The target is a bacterial response regulator receiver domain-containing protein.

Target sequence: MAIKILIVDDEKAILSLLHRILTKFDFAVDVAESGEEGIHKILKTTYDLILTDIKMPGMSGGDLLNYVKVKVDQSLPVIAMSGTPWLFENSNFDAVIAKPFSKEELLEVMSRFVQITEP

Starting nanobody, numbered sequentially: QVQLQESGGGLVQPGGSLRLSCAASGFTFSTRFMSWVRQAPGEGREWVSSISGSDGHTYYADSVKGRFTIARDNVKNTLYLLMDSLKSDDTAVYYCARARGIRSAASWGQGTQVTVSS

Modelled complex:
Amino acid sequence: MAIKILIVDDEKAILSLLHRILTKFDFAVDVAESGEEGIHKILKTTYDLILTDIKMPGMSGGDLLNYVKVKVDQSLPVIAMSGTPWLFENSNFDAVIAKPFSKEELLEVMSRFVQITEP
Amino acid sequence: QVQLQESGGGLVQPGGSLRLSCAASGFTFSTRFMSWVRQAPGEGREWVSSISGSDGHTYYADSVKGRFTIARDNVKNTLYLLMDSLKSDDTAVYYCARARGIRSAASWGQGTQVTVSS
């Protein structure tokens, strides 16, 4: 069974890039263009890890985090992607990745929560 | 080829302690996310604890947090579960497992019985 990742970001180019990168590492990857779409998918599918942008129109990554931790599964890892990571040092995100980040930096942070399998 | 062999179970009184061991072979242990899961009589499997392969981060179910400690010895390829302040509710077969992530076990050993009786 593949490790399932949900990526939430309102920028389609980012979703496409991360989908391509993570699929090469044998992850099963779903994408969502908004926090609301992300919640819809979380209600239908059990994910092993969520990657979310923080600043999004409508529901923010912080709102998504709160929903996941309170209503879905407190132990489900939620990793934030942020251009201002210092603003979230005291948040309940399981990790915060500074934008811009390399493939190696992303995988290193993810390895704290899921097994990384080389293609 | 992959082998996980649990040991260290037994009968213990409430409040007692046990150390479980899991000898691992047939895969690269030092980089593998590992877990303990348990199964009580008549119940499904319950996740207990996990340890990451990359940096040794540890994770615990709420029911055991503060009482159990997961540890690994990458030289001996051995996973441990140190159990303190045992309760009757901890009675179960304990399995060492290769994990895909914090709560997602992929395969496990034959198990070792832990019985906490008054």
């Amino acid at each position: 069974m593949a490790i399932k990742i949900l990526i939430v970001d309102d920028e389609k180019a980012i979703l496409s890039l991360l989908h391509r990168i993570l699929t090469k590492f044998d992850f099963a990857v779903d994408v969502a263009e908004s926090g609301e779409e992300g919640i819809h998918k979380i209600l239908k599918t059990t994910y092993d890890l969520i990657l979310t942008d923080i600043k999004m129109p409508g529901m923010s990554g912080g709102d998504l985090l709160n929903y996941v931790k309170v209503k879905v599964d407190q132990s489900l890892p939620v990793i934030a992607m942020s251009g201002t990571p210092w603003l979230f040092e005291n948040s309940n995100f399981d990790a915060v990745i500074a934008k811009p980040f390399s493939k190696e930096e992303l995988l290193e942070v993810m390895s704290r929560f899921v097994q990384i399998t080389e293609p | 080829q992959v082998q996980l062999q649990e040991s260290g179970g037994g009968l213990v009184q409430p409040g007692g302690s046990l150390r479980l061991s899991c000898a691992a072979s047939g895969f690269t242990f030092s980089t593998r996310f590992m877990s303990w899961v348990r199964q009580a009589p008549g119940e499904g499997r319950e996740w207990v604890s996990s340890i990451s392969g990359s940096d040794g981060h540890t994770y615990y179910a709420d029911s055991v947090k503060g009482r159990f400690t997961i540890a690994r010895d990458n030289v001996k390829n051995t996973l441990y579960l140190l159990m303190d302040s045992l309760k009757s509710d901890d009675t179960a077969v304990y399995y060492c497992a290769r994990a895909r992530g914090i709560r997602s076990a992929a395969s496990w050993g034959q198990g070792t019985q832990v019985t906490v009786s008054s």

All structures and changes in binding described here are computed predictions, not laboratory measurements.

What does R100L in CDR3 do to the starting design, the first baseline?

Predicted binding is weaker. R100 hydrogen-bonds to the backbone of target M1, rests against target I3 and pairs backbones with target Q115. The variant cannot be placed reliably, but leucine's inability to form a side-chain hydrogen bond may matter.

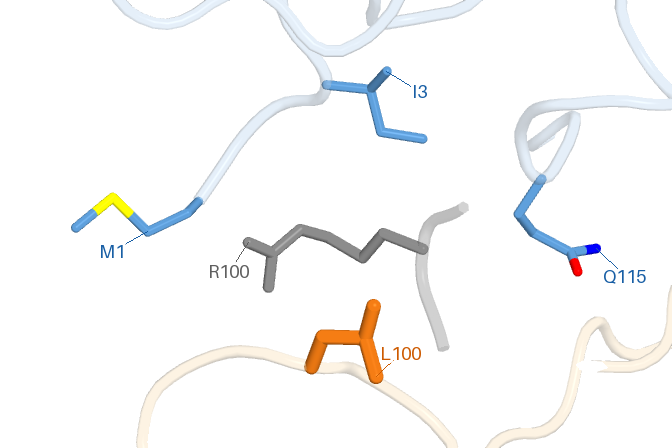
R100L overlaid on the baseline pose, with the old side chain gray, the new one orange, and target M1, I3 and Q115 blue. Dashes in these pictures mark polar contacts in a single prediction; a bond that most other predictions lack is treated as absent in the text.

How does R32S in CDR1 fare?

It weakens predicted binding. R32 lies against target Q115, and serine may be too short to replace that contact, although the variant's pose is uncertain.

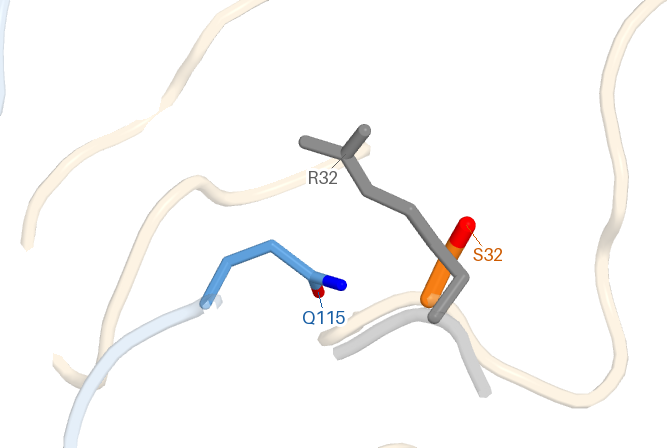
R32S beside target Q115.

What about an acid at that position, R32D?

Binding is again predicted to be weaker, with no dependable pose. Aspartate and serine are both short, so lost reach toward target Q115 could explain both results.

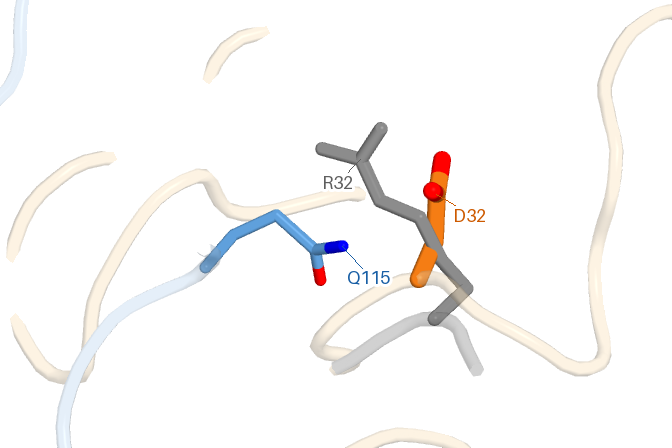
R32D beside target Q115.

What follows from T31N/Y59W, in CDR1 and CDR2?

Predicted binding is about the same, and the baseline stays. N31 keeps the backbone hydrogen bond to target Q115, which needs no particular side chain. W59 only grazes target R112, losing tyrosine's hydrogen bond to its backbone, and binder I102 loses its contacts with target F113. The contacts do not explain why these losses are tolerated.

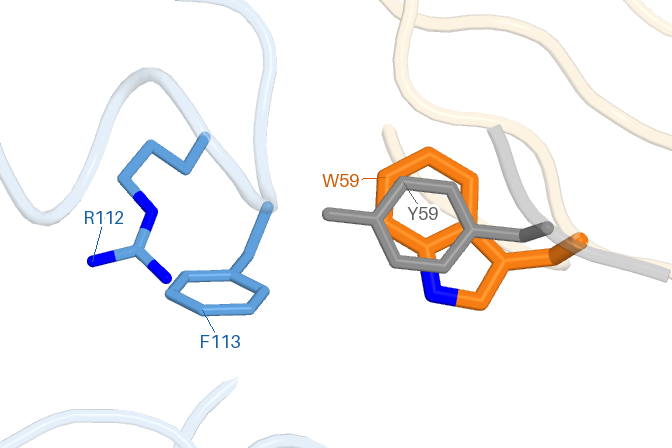
Y59W near target R112 and F113.

How does F33L/G101A, in CDR1 and CDR3, compare?

Predicted binding is much stronger, making this the baseline. F33 touched target R112, F113 and V114; the smaller leucine keeps only V114 and the backbone hydrogen bond to target Q115. Where G101 hardly met the target, alanine sits against its D48 and V114.

Binder D55 also gains a salt bridge to target R112, while binder Y59 loses its bond to that residue's backbone. Less bulk at 33 and an added methyl at 101 may seat the loops better, but neither edit is tested alone.

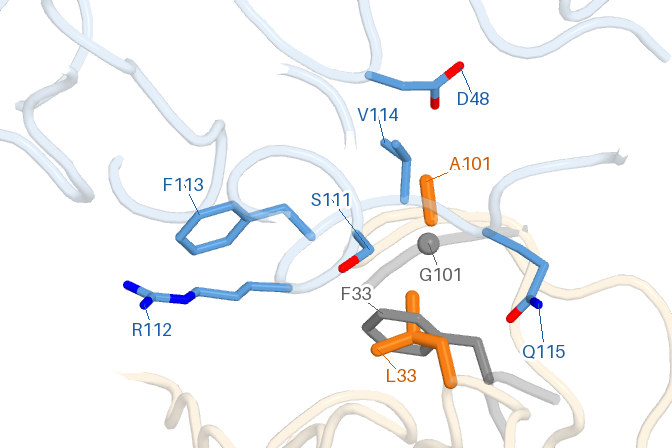
F33L/G101A with target D48 and S111 through Q115.

What happens with I102M in CDR3?

The prediction is weaker binding. Methionine keeps isoleucine's packing and backbone pairing with target F113 but loses target P77, and binder S54 loses its hydrogen bond to target S111. Branched isoleucine probably fits this hydrophobic patch better than a flexible, unbranched chain.

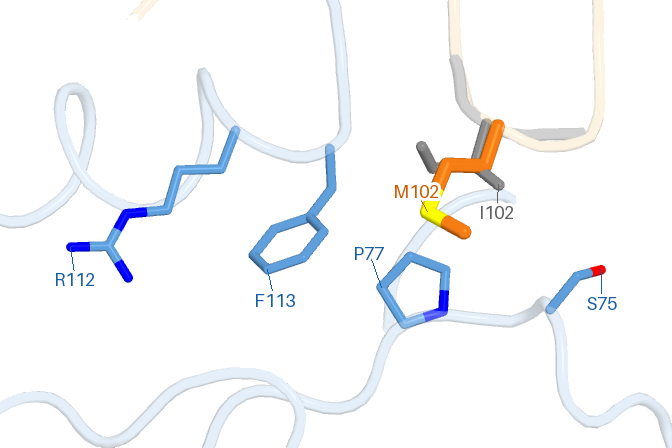
I102M near target P77 and F113.

What is the effect of H57D in CDR2?

Predicted binding becomes much weaker. H57 lies against R112 on a target helix, and the variant has no trustworthy pose. Although an acid can attract arginine, a ring's broad surface seems more useful here.

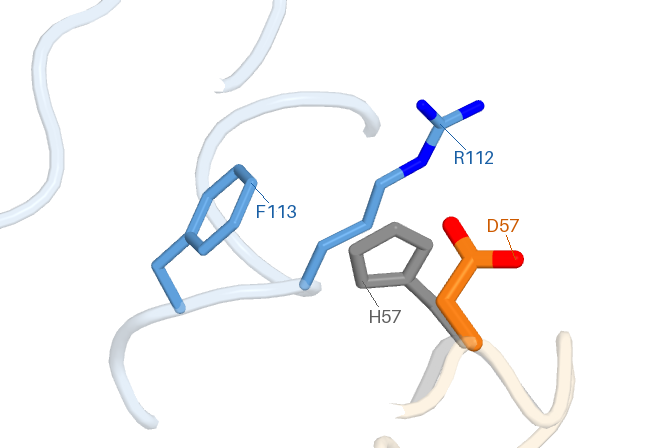
H57D overlaid on the baseline pose, near target R112 and F113.

What if that edit comes with another, as R32Q/H57D?

This variant also has much weaker predicted binding than the baseline. Packing gives way to polar contacts: Q32 hydrogen-bonds to target Q115, and D57 forms a salt bridge with target R112. Binder I102 also loses target P77. Since H57D alone is very costly, the new bonds apparently cannot replace the ring.

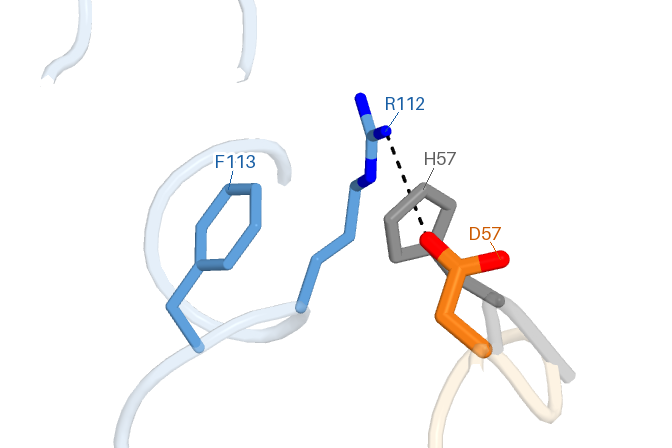
H57D in the double variant, with target R112 and F113.

Where does L33W rank?

It ranks far below the baseline, with much weaker predicted binding. Leucine fits against target V114, whereas the tryptophan variant cannot be positioned with confidence. The large indole may crowd this site.

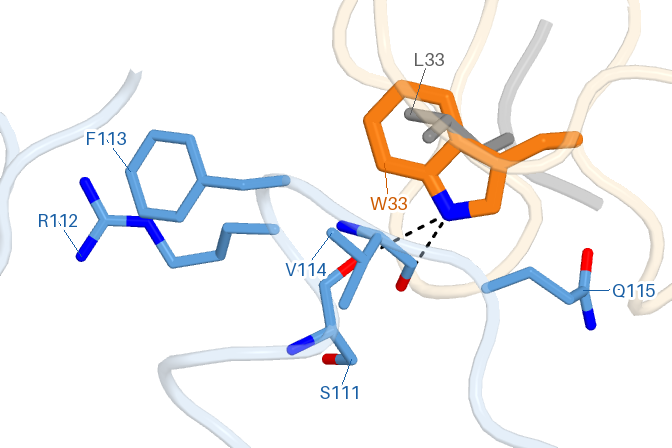
L33W beside target S111 through Q115.

What does H57Y change?

It strengthens predicted binding and joins the baseline. Tyrosine keeps histidine's contact with target R112 and also reaches target F113. Its larger ring plausibly covers more of this helix, suiting both the flat end of arginine and the aromatic neighbor.

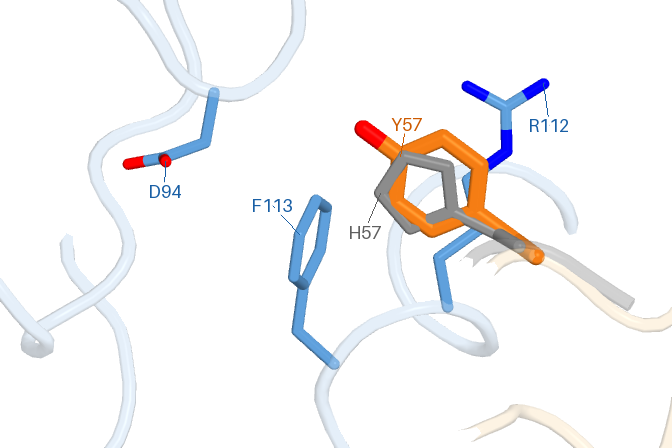
H57Y with target D94, R112 and F113.

How does the design respond to A106D in CDR3?

Predicted binding is stronger, so the edit is carried forward. Neither alanine nor aspartate touches the target consistently, leaving the gain unexplained by contacts.

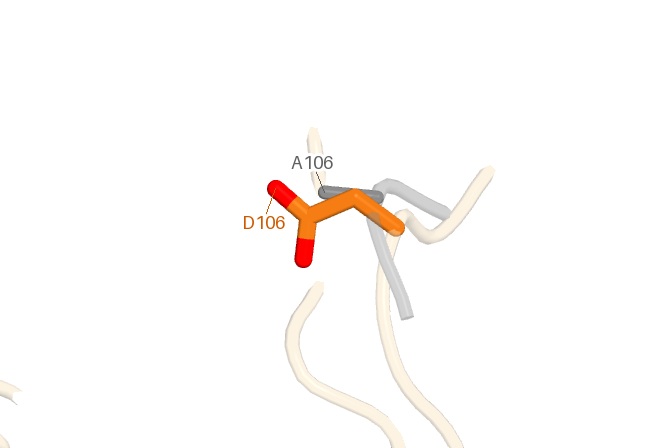
A106D, with no target residue close enough to draw.

What comes of S54D/R103D, in CDR2 and CDR3?

Much weaker binding is predicted. In the baseline, S54 hydrogen-bonds to target S111. R103 forms a salt bridge with target D73, bonds to the backbone of target Y47 and lies along target S75 and L76. Two short acids may disrupt these contacts, but the pose is unreliable and neither edit can be singled out.

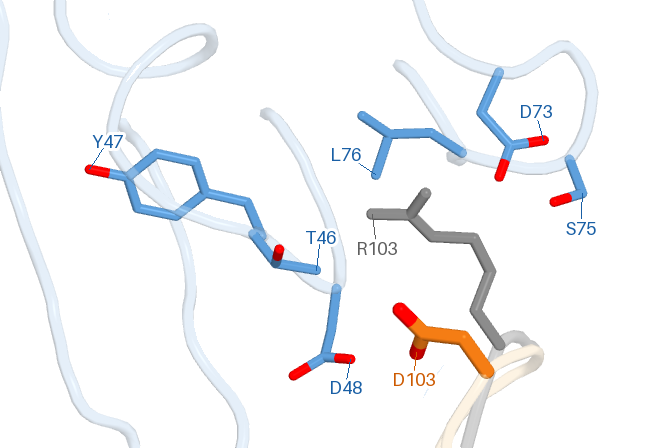
R103D overlaid on the baseline pose, near target Y47, D73, S75 and L76.

How does L33F/A105P turn out?

Predicted binding is far weaker. Phenylalanine touches more target residues than leucine, spanning R112 through Q115, yet binder S54, D55 and Y57 lose their respective contacts with target S111, R112 and F113. CDR3 position 105 has no lasting contact before or after. The ring may displace CDR2, though proline could also alter CDR3.

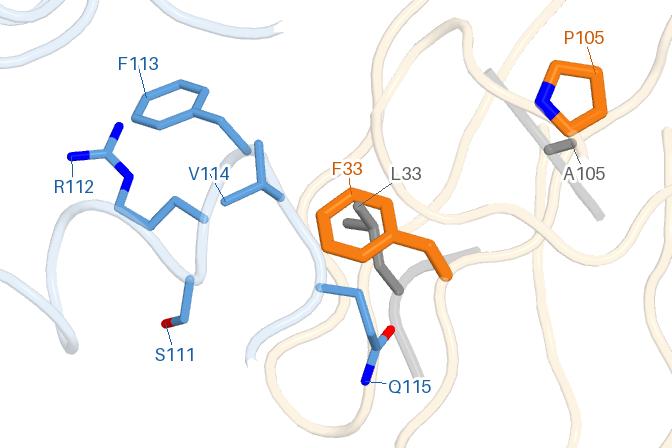
L33F/A105P with target S111 through Q115.

And how about R32N/L33F?

Here too, predicted binding is much weaker. N32 retains little of arginine's contact with target Q115, and F33 spreads across target S111 through Q115. Binder S54 and D55 again lose their bonds to the helix. The repetition suggests that bulk at 33 is costly, although neither variant isolates it.

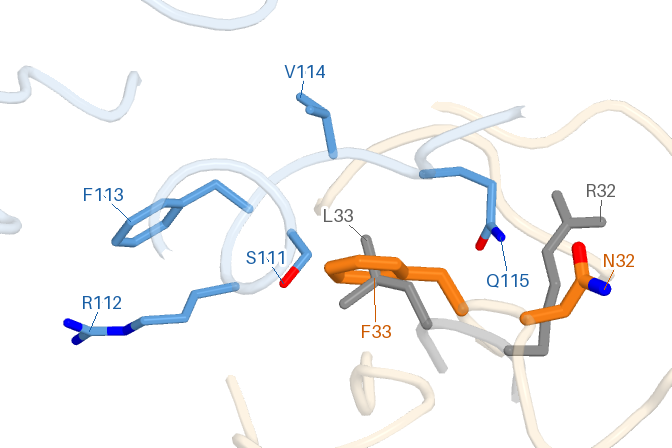
R32N/L33F with target S111 through Q115.

What results from Y57W/R100F?

The pair makes predicted binding much weaker and leaves the pose unresolved. Phenylalanine cannot supply arginine's hydrogen bond to the backbone of target M1, and tryptophan may fit target R112 and F113 less well than tyrosine. Either or both could be responsible.

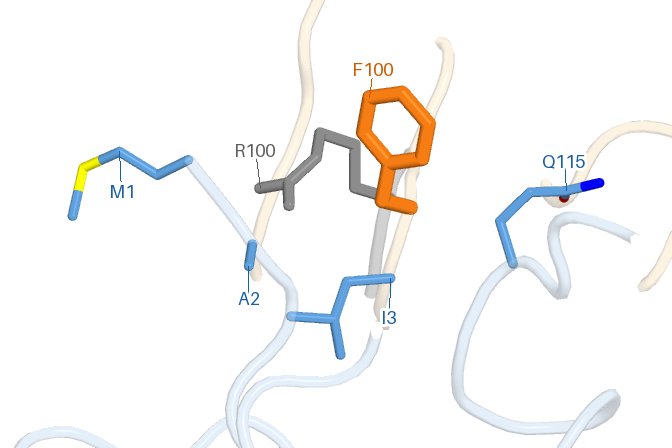
R100F overlaid on the baseline pose, near target M1, I3 and Q115.

What does the charge reversal R103E do?

Predicted binding is essentially unchanged, and the baseline keeps arginine. Glutamate still touches target S75, but loses the bond to target Y47 and puts a like charge beside target D73, the former salt-bridge partner. The contacts do not account for this tolerance, which suggests that the bridge contributes little.

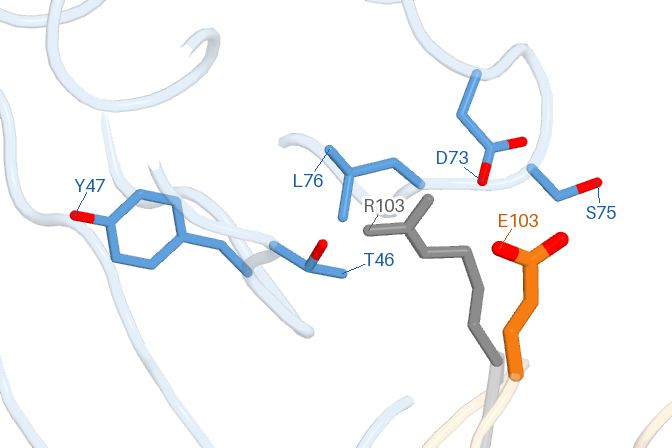
R103E near target Y47, D73 and S75.

How does A101M compare with the baseline?

Its predicted binding is weaker. Methionine keeps alanine's contact with target D48 and adds target V114, but binder S54 and D55 lose their bonds to the helix, and framework W47 loses target S75. Binder D55 also ends up near the like-charged target E108. The longer side chain may push the nanobody out of position.

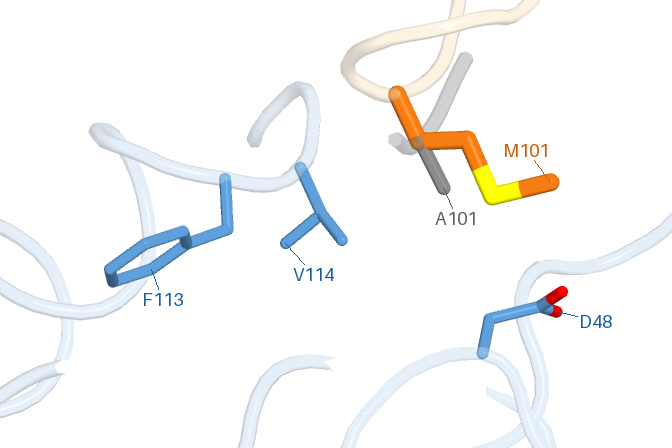
A101M with target D48, F113 and V114.

What is the outcome of D55W/R103K?

Binding is predicted to be weaker. W55 gives up the salt bridge to target R112 and only brushes target E108. K103 keeps the bridge to target D73 and hydrogen-bonds to target S75 instead of Y47. Binder S54, Y57 and Y59 lose contacts with target S111, F113 and D94, respectively. Since position 103 tolerates glutamate, disruption of CDR2 seems the likelier cause, though the edits are not separated.

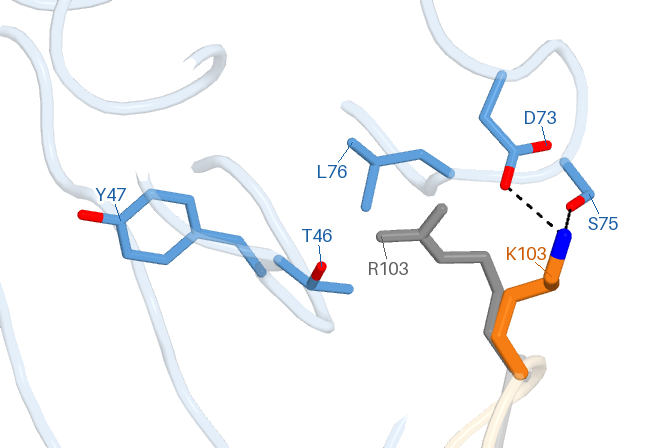
R103K near target Y47, D73 and S75.

The best design overall carries F33L/H57Y/G101A/A106D, with a confidently modelled interface and much stronger predicted binding than the start.

Its sequence is: QVQLQESGGGLVQPGGSLRLSCAASGFTFSTRLMSWVRQAPGEGREWVSSISGSDGYTYYADSVKGRFTIARDNVKNTLYLLMDSLKSDDTAVYYCARARAIRSADSWGQGTQVTVSS

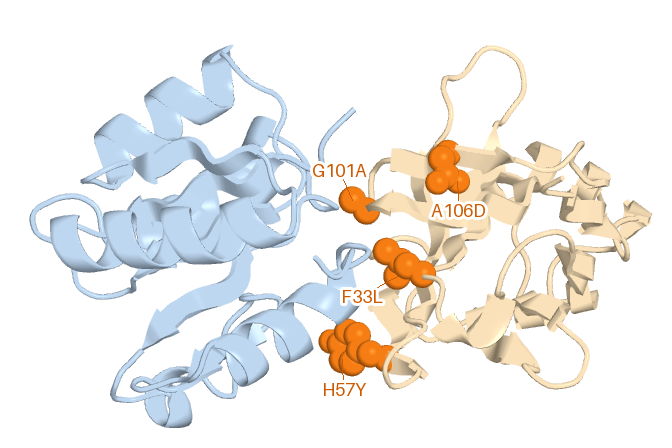
The final complex, with the target pale blue, the binder pale orange and the side chains that differ from the start as orange spheres.

The predictions favor a binder that fits closely along target S111 through Q115, held by backbone hydrogen bonds from binder positions 31, 33, 100 and 102. They prefer modest hydrophobic side chains there: leucine at 33 together with alanine at 101, and isoleucine at 102 against target P77 and F113. Arginine is favored at 32, beside target Q115, and at 100, reaching target M1 and I3.

In CDR2, the preferred arrangement has tyrosine at 57 over target R112 and F113, with binder S54 and D55 bonded to the same helix. Aspartate is favored at 106 without steady contact, while 103 tolerates glutamate despite arginine's many contacts. The predictions argue against aromatics at 33, methionine at 101 or 102, short side chains at 32, hydrophobic replacements at 100 and aspartate at 57. Extra contact at one position appears to be a poor trade when it loosens CDR2's hold on the helix.